Sequence edits to a minibinder against Streptococcus YdaF

The target was the putative ribosomal N-acetyltransferase YdaF from Streptococcus.

Target sequence: MTRAELPERLETERLVLRVRTVADVVDIFDYASRPEVSYPAGFHPVKSLEDEIYYLEHILPERNEKNNLPAGYGIVVKGTDKVIGSVDFPRRHEDDVLEIGYILHLDHWGLGYVPEAARTLIDLAFKELDLHKIELTCFGYNLQSQRVAEKLGFTLEARIRDRKDAQGNRCDDLRYGLLKSEWEVI

Starting binder sequence: MTLEERFEEIFEEIKKQVKEGKPKDLTEALRAAFKVARKYKSELSSNREKFIEFLFRLMKFLKELMS

In silico complex, binder last:
């Protein structure tokens, strides 16, 4: 079985997308420790440097190998060395269906960075990984992620009512899908 | 200046800046420390093993400061 592989480095108009290393934990902690970032992304704010290093060096590589997922990317603004977020495929739903995920530092919201990064990754993934479909999940209260899905041409496929988030609060779970045939028209 | 001497210089600057900021909890202390450390990211990350040791030393210091 061929492993899913994508380049370690991609460029967009304004961004570098590159593999994260332990050198980046100082940048990652700055956004992943913030409730405003972590809870919409589905996890508790990071409180431990040890846990973040373990996540980058063990959890992510092992999960990617087990599920045949490509390495994820840190988002870096050109001309800087600061990782301000990430874009990756955290889950495989079928042999040719992946779920895309992303996180961005709140100080960088509203500049179109996530759509720019995601568009580049989606285009590459459809071409290189022979995907039929890419999926995206977000909570009903996460208006930012919903707008990202809409800007990228995703279709809302389901609203699963009254689920629980990581804090135990009730919220809707929105499921979006993007077909390869829809992407090729764009 | 040796890499170790530079790391100690940066570590002392971080300790000073964090104490002056009077952080309210460990998370605030970590953010303050990393804000300073970020200025020296390329130097600190030039040796992976020494950088990991630096980060663990820093975490230990911050936990003790906030205890």
């Amino acid at each position: 079985m061929t492993r899913a592989e994508l380049p370690e480095r991609l460029e967009t108009e304004r961004l570098v997308l590159r593999v994260r290393t332990v050198a980046d934990v100082v940048d990652i902690f700055d956004y992943a420790s913030r409730p405003e970032v972590s809870y919409p992304a589905g996890f508790h704010p990071v409180k431990s440097l040890e846990d973040e290093i373990y996540y980058l060096e063990h959890i992510l590589p092992e999960r990617n190998e087990k599920n045949n997922l490509p390495a994820g990317y840190g988002i870096v603004v050109k001309g800087t060395d600061k990782v301000i977020g990430s874009v990756d495929f955290p889950r495989r739903h079928e042999d040719d269906v992946l779920e895309i995920g992303y996180i961005l530092h709140l100080d960088h919201w509203g500049l179109g960075y996530v759509p720019e990064a995601a568009r580049t990754l989606i285009d590459l993934a459809f071409k290189e990984l022979d995907l039929h479909k890419i999926e995206l999940t977000c909570f009903g209260y996460n208006l930012q992620s919903q707008r990202v899905a809409e800007k990228l041409g995703f279709t809302l496929e389901a609203r699963i009512r009254d689920r629980k988030d990581a804090q135990g609060n009730r919220c809707d779970d929105l499921r979006y899908g993007l077909l390869k045939s829809e992407w090729e028209v764009i | 200046m040796t890499l170790e001497e530079r790391f100690e210089e940066i570590f002392e600057e971080i300790k000073k800046q964090v104490k002056e900021g009077k952080p309210k909890d460990l998370t605030e202390a970590l953010r303050a420390a990393f804000k300073v450390a970020r200025k020296y990211k390329s130097e600190l990350s030039s040796n992976r093993e020494k950088f990991i040791e630096f980060l663990f030393r820093l975490m230990k210091f911050l936990k003790e400061l906030m205890s």

All structures and binding effects were computed rather than measured, and may be mistaken.

Trial 1. The F56I variant was assessed, and its predicted binding was much weaker than that of the starting design, which remained the running best. Phe56, in binder helix 3, had rested against target Glu50. With isoleucine, the binder could not be placed reliably on the target, so no new contacts could be examined. A smaller, β-branched side chain may have replaced the aromatic ring poorly.

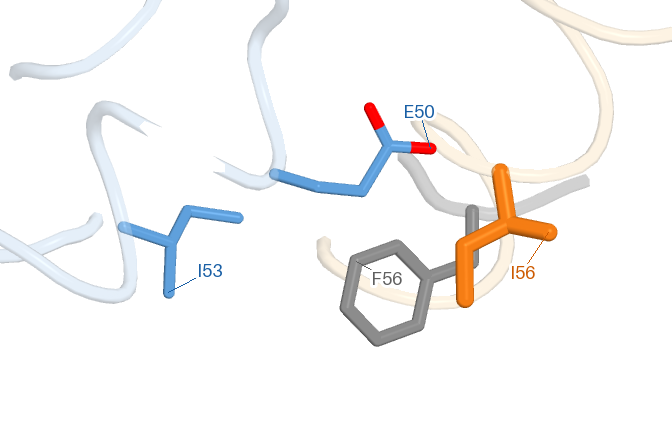
F56I beside target Glu50 and Ile53, with the old side chain in gray, the new one in orange and target residues in blue. The close-ups each come from a single predicted structure, whose polar contacts are dashed; only those that persist from model to model count as bonds in the text.

Trial 2. For L30F with K41H, predicted affinity was greatly diminished versus the running best, and neither edit was kept. In binder helix 2, Leu30 had touched target Phe29, while Lys41 had formed salt bridges with target Asp24 and Asp27. No dependable model of the complex emerged. Histidine, shorter and mostly uncharged, would probably lose those bridges, but the effects of the two edits could not be separated.

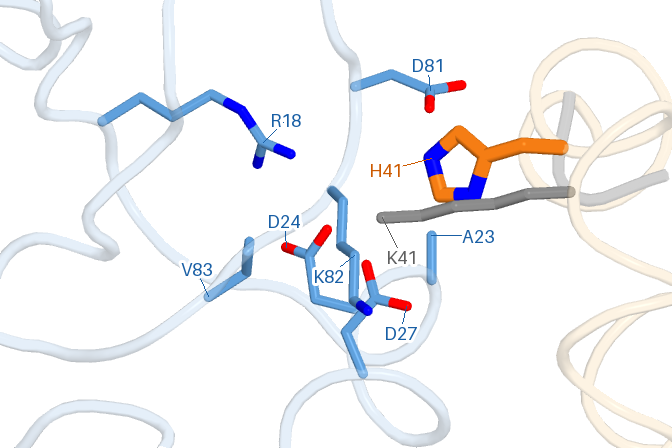
K41H with target residues including Asp24, Asp27 and Asp81.

Trial 3. Taken on its own, R48E appeared binding-neutral in the prediction, and the running best was unchanged. Arg48, in binder helix 3, had formed a salt bridge with target Glu57, whereas glutamate placed a like charge there. Tolerance of this reversal suggested that the bridge contributed little.

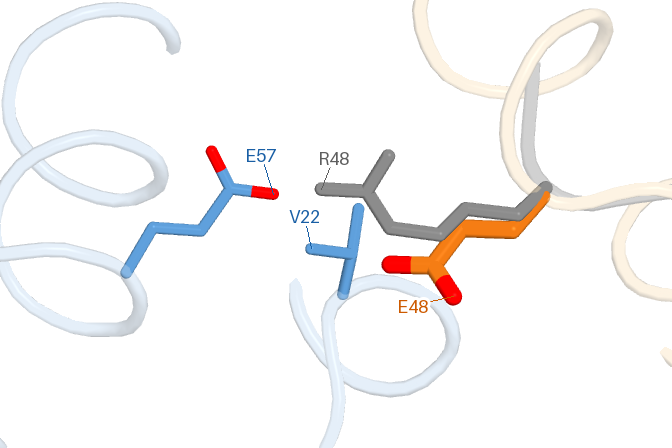
R48E beside target Val22 and Glu57.

Trial 4. The M59E variant was predicted to bind more strongly than the running best and replaced it. Met59, in binder helix 3, had lain against target Leu49. Glutamate kept that contact, reached target Ser48 and hydrogen-bonded to the Leu49 backbone. Backbone amides near the start of a helix often lack partners, which may explain why a carboxylate suited this site. Binder Thr27 and Arg31 also gained contact with target Phe29.

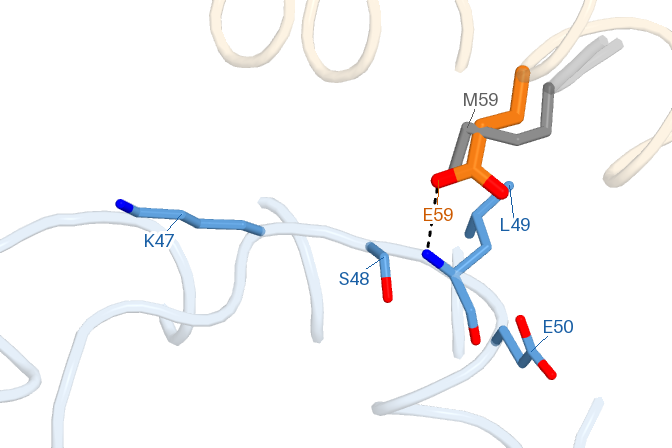
M59E beside target Lys47, Ser48, Leu49 and Glu50.

Trial 5. For K41E, computed affinity fell far below that of the running best, and the edit was discarded. Binder Lys41 had paired with target Asp24 and Asp27 and hydrogen-bonded to the backbone of target Asp81. Glutamate made no persistent contact, and the binder shifted on the target. Repulsion from this acidic patch was a likely cause.

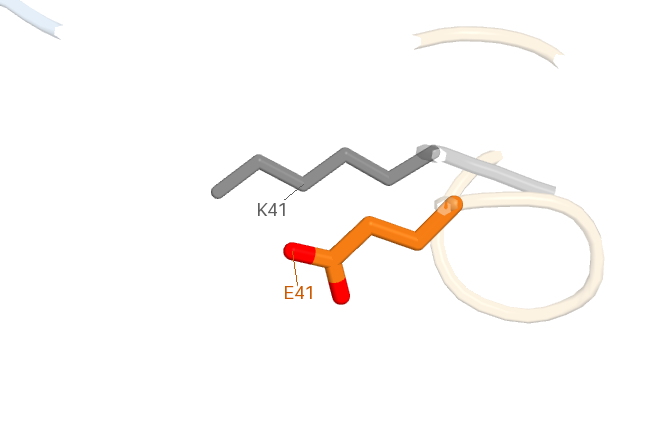
K41E, with the previous binder superimposed on the new pose and no target residue near enough to be drawn.

Trial 6. On its own, R31N was predicted to disfavor binding strongly relative to the running best and was dropped. Arg31, in binder helix 2, had extended along target Phe29, Asp30 and Arg34, hydrogen-bonding to the side chain and backbone of target Ser33. Asparagine touched and hydrogen-bonded to Asp30 alone, probably for lack of reach. Binder Phe34 also lost contact with target Phe29 and Leu49.

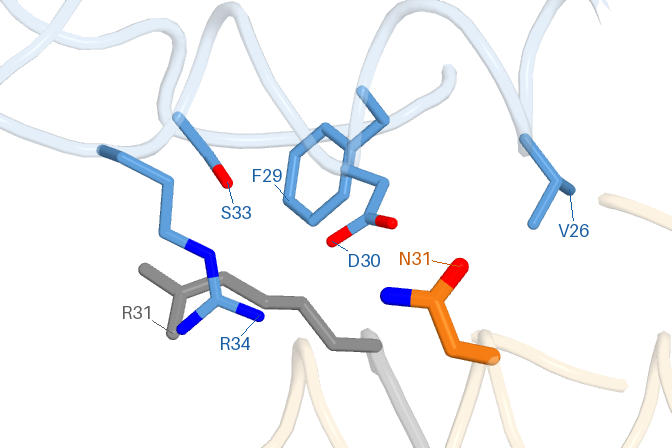
R31N with target Val26, Phe29, Asp30, Ser33 and Arg34.

Trial 7. Modelled binding of the R31K variant was much weaker than that of the running best, so binder Arg31 stayed. Lysine formed a salt bridge with target Asp30 but lost the hydrogen bonds to target Ser33, and binder Phe34 again parted from target Phe29 and Leu49. Positive charge thus seemed insufficient without the broad, hydrogen-bonding guanidinium group of arginine.

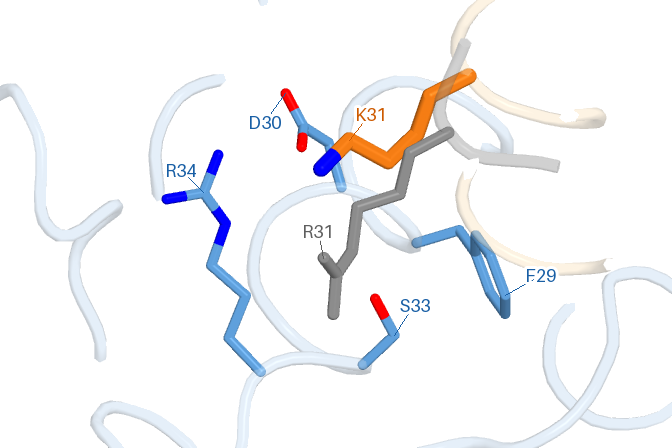
R31K beside target Phe29, Asp30, Ser33 and Arg34.

Trial 8. For R31N with E59Q, predicted affinity was sharply diminished versus the running best, and both were discarded. Binder Asn31 again engaged only target Asp30. Binder Gln59 kept the hydrogen bond to the target Leu49 backbone and added one to target Glu50, but left target Ser48. Because R31N alone had been very costly, the effect of glutamine remained unresolved.

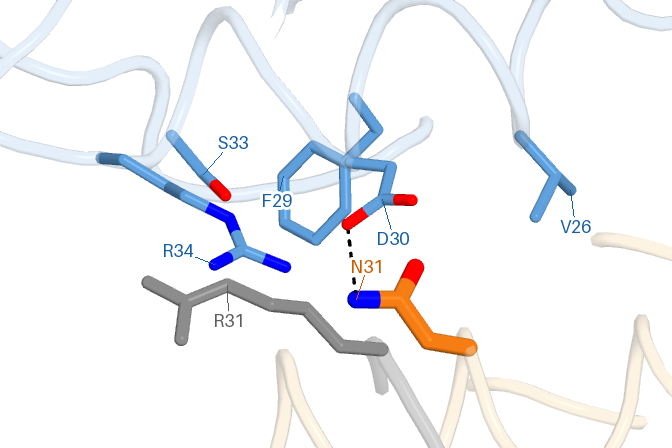
R31N in the double variant, with target residues including Phe29, Asp30 and Ser33.

Trial 9. Taken together, R38K and F56I were predicted to disfavor binding strongly, and the running best stood. Arg38, in binder helix 2, had formed salt bridges with target Asp27 and Asp81 and touched target Lys82; lysine kept only the Asp81 bridge. Binder Ile56 still met target Glu50 but, unlike phenylalanine, missed target Ile53. Given trial 1, the loss could not be assigned to R38K.

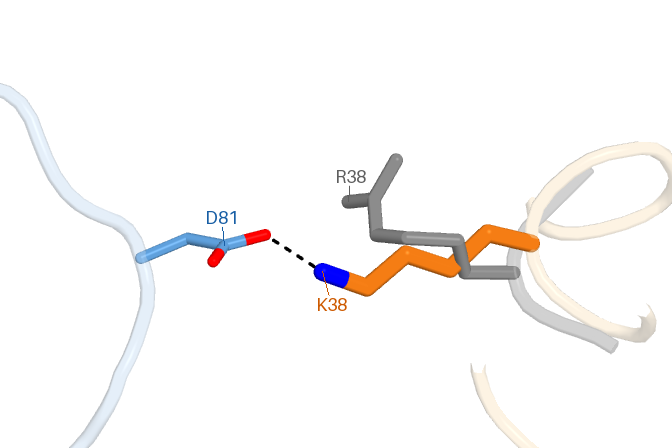
R38K beside target Asp81, with the previous binder superimposed on the new pose.

Trial 10. The F34Y variant was expected to bind more weakly than the running best and was not kept. In binder helix 2, Tyr34 contacted target Val26, Phe29 and Leu49 just as Phe34 had, so the contacts did not explain the result. Placing a hydroxyl among these nonpolar residues may have carried a desolvation cost.

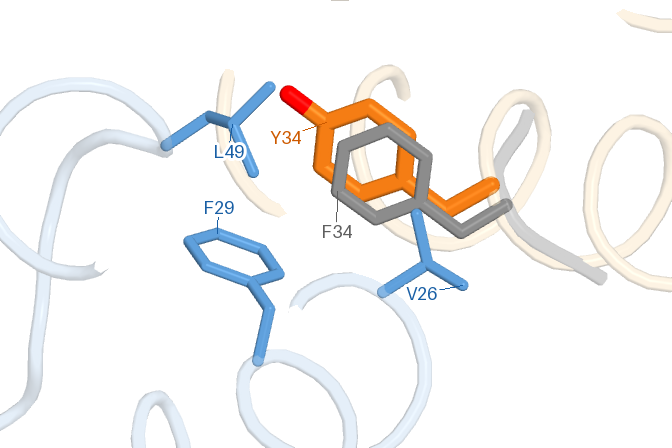
F34Y among target Val26, Phe29 and Leu49.

Trial 11. For K41R, modelled affinity was diminished versus the running best, and binder Lys41 stayed. Arginine preserved the salt bridges to target Asp24 and Asp27 and added a hydrogen bond to the backbone of target Ala23, while binder Ser45 lost contact with that alanine. These changes gave no clear explanation, although the bulkier charged group may have fitted less well.

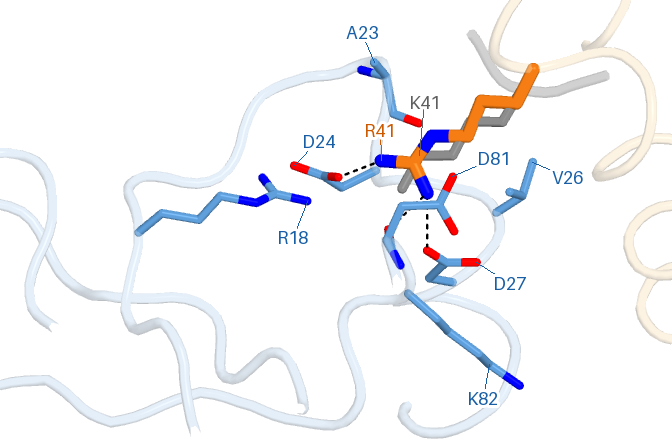
K41R with target residues including Ala23, Asp24, Asp27 and Asp81.

Trial 12. Taken together, L30F and F34L appeared to favor binding in the prediction, and both joined M59E in the running best. Binder Phe30 kept the leucine's contact with target Phe29 and also reached target Leu49, while binder Leu34 still met target Val26, Phe29 and Leu49. Elsewhere, binder Leu55 gained contact with target Val25 and Ile53, and binder Glu59 hydrogen-bonded to target Ser48. Moving the aromatic ring by one helical turn may have improved the fit, but neither edit could be credited alone.

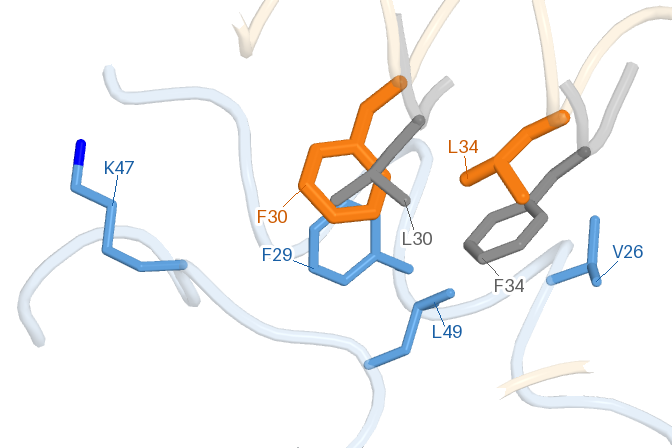
L30F and F34L beside target Val26, Phe29, Lys47 and Leu49.

Trial 13. Predicted binding of the I52M variant was weaker than that of the running best, and the edit was dropped. Ile52, in binder helix 3, had touched target Val22; methionine did so too and also reached target Ile53. The contacts therefore did not account for the decline, which might have reflected the cost of ordering a more flexible side chain.

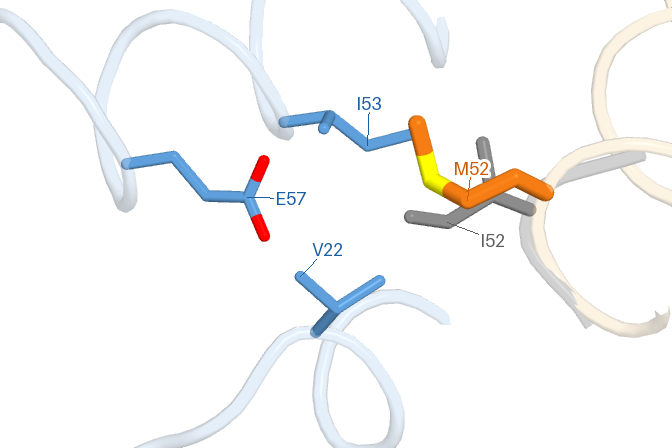
I52M beside target Val22, Ile53 and Glu57.

Trial 14. For F30N with R38Y, computed affinity was greatly diminished versus the running best, and neither was kept. Binder Asn30 stayed against target Phe29 but lost target Leu49. Binder Tyr38 touched target Lys82 but lacked the salt bridges to target Asp27 and Asp81. Reduced hydrophobic coverage and lost charge pairing could both have contributed.

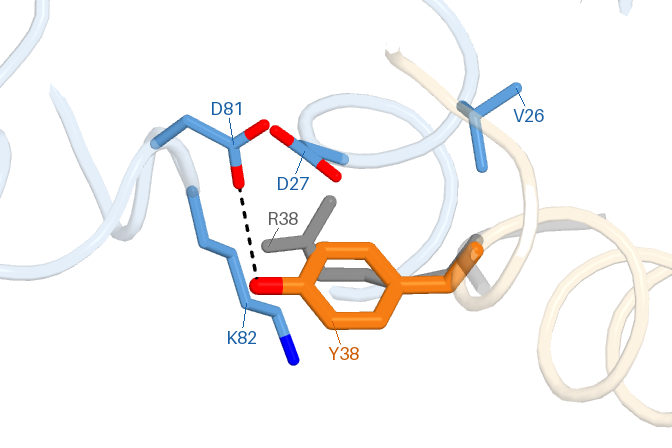
R38Y beside target Val26, Asp27, Asp81 and Lys82.

Trial 15. In combination, F51L and I52M were predicted to disfavor binding strongly, leaving the running best in place. In binder helix 3, Leu51 retained contact with target Val22 and Ala23 but lost Val26, while Met52 moved from target Val22 to Ile53. Binder Phe30, Leu55 and Phe56 also lost contacts. The decline exceeded that for I52M alone, suggesting that the Phe51 ring helped seat the binder, at least alongside Met52.

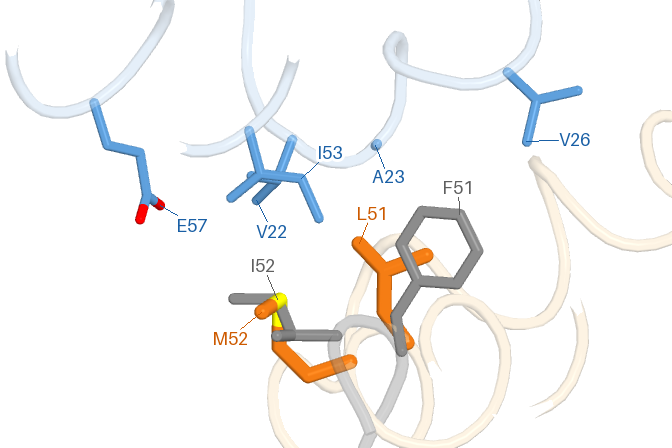
F51L and I52M with target residues including Val22, Ala23, Val26 and Ile53.

Trial 16. The T27M variant was predicted to bind more strongly than the running best and took its place. Thr27, in binder helix 2, had made no persistent target contact in the preceding design. Methionine lay against target Phe29 and Ser33, probably extending the hydrophobic interface with its longer side chain. Binder Arg31 also gained a salt bridge with target Asp30 and a hydrogen bond to its backbone.

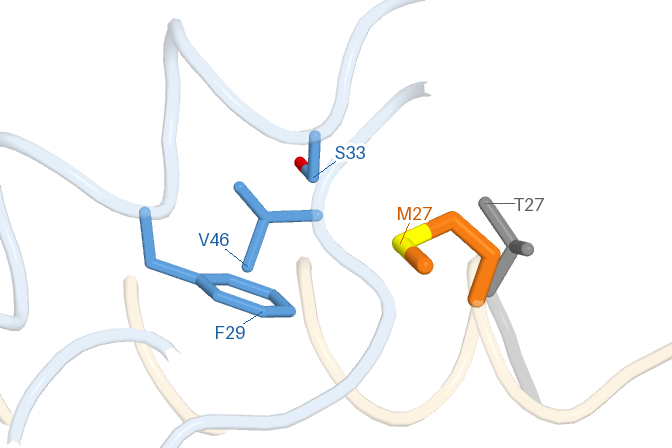
T27M beside target Phe29, Ser33 and Val46.

Trial 17. For R38Y alone, predicted affinity was diminished versus the running best, and binder Arg38 stayed. Tyrosine kept the contact with target Lys82 and removed a like charge from its vicinity, but this apparently did not offset losing the salt bridges to target Asp27 and Asp81. Binder Met27 also lost target Ser33, and binder Leu34 lost target Leu49.

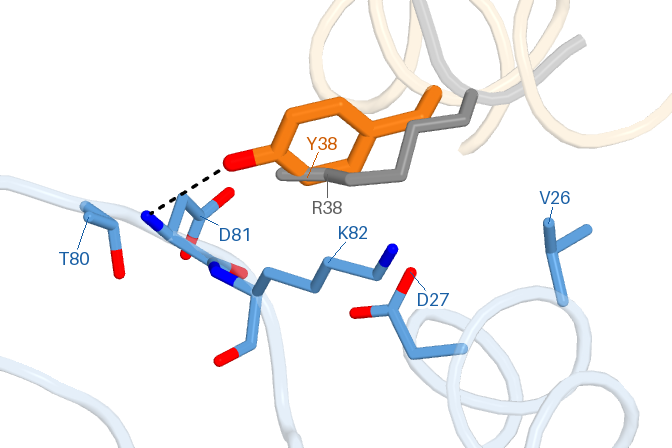
R38Y with target residues including Asp27, Asp81 and Lys82.

The overall best design came from trial 16 and carried T27M, L30F, F34L and M59E. Its interface was modelled with confidence, and its predicted binding was much stronger than that of the starting design.

Final binder sequence: MTLEERFEEIFEEIKKQVKEGKPKDLMEAFRAALKVARKYKSELSSNREKFIEFLFRLEKFLKELMS

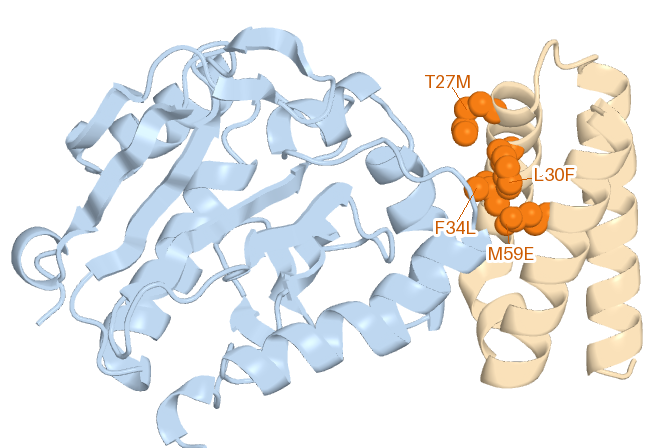
The final complex, with the target in pale blue, the binder in pale orange and side chains that differ from the start as orange spheres.

The predictions favored nonpolar coverage of target Val26, Phe29 and Leu49 by binder Met27, Phe30 and Leu34, with binder Phe51, Ile52, Leu55 and Phe56 extending the surface toward target Val22 and Ile53. Around this core, they favored binder Arg31 at target Asp30 and Ser33, binder Arg38 and Lys41 at the acidic patch of target Asp24, Asp27 and Asp81, and binder Glu59 at the backbone of target Leu49 and Glu50. Binder position 48 tolerated either charge.

In the binder, the predictions argued most strongly against an acidic residue at 41, shorter side chains at 31 and isoleucine at 56, and also against tyrosine at 34 or 38 and methionine at 52. Even exchanging lysine and arginine at 31 or 41 lowered predicted affinity, so these sites appeared to select for shape as well as charge.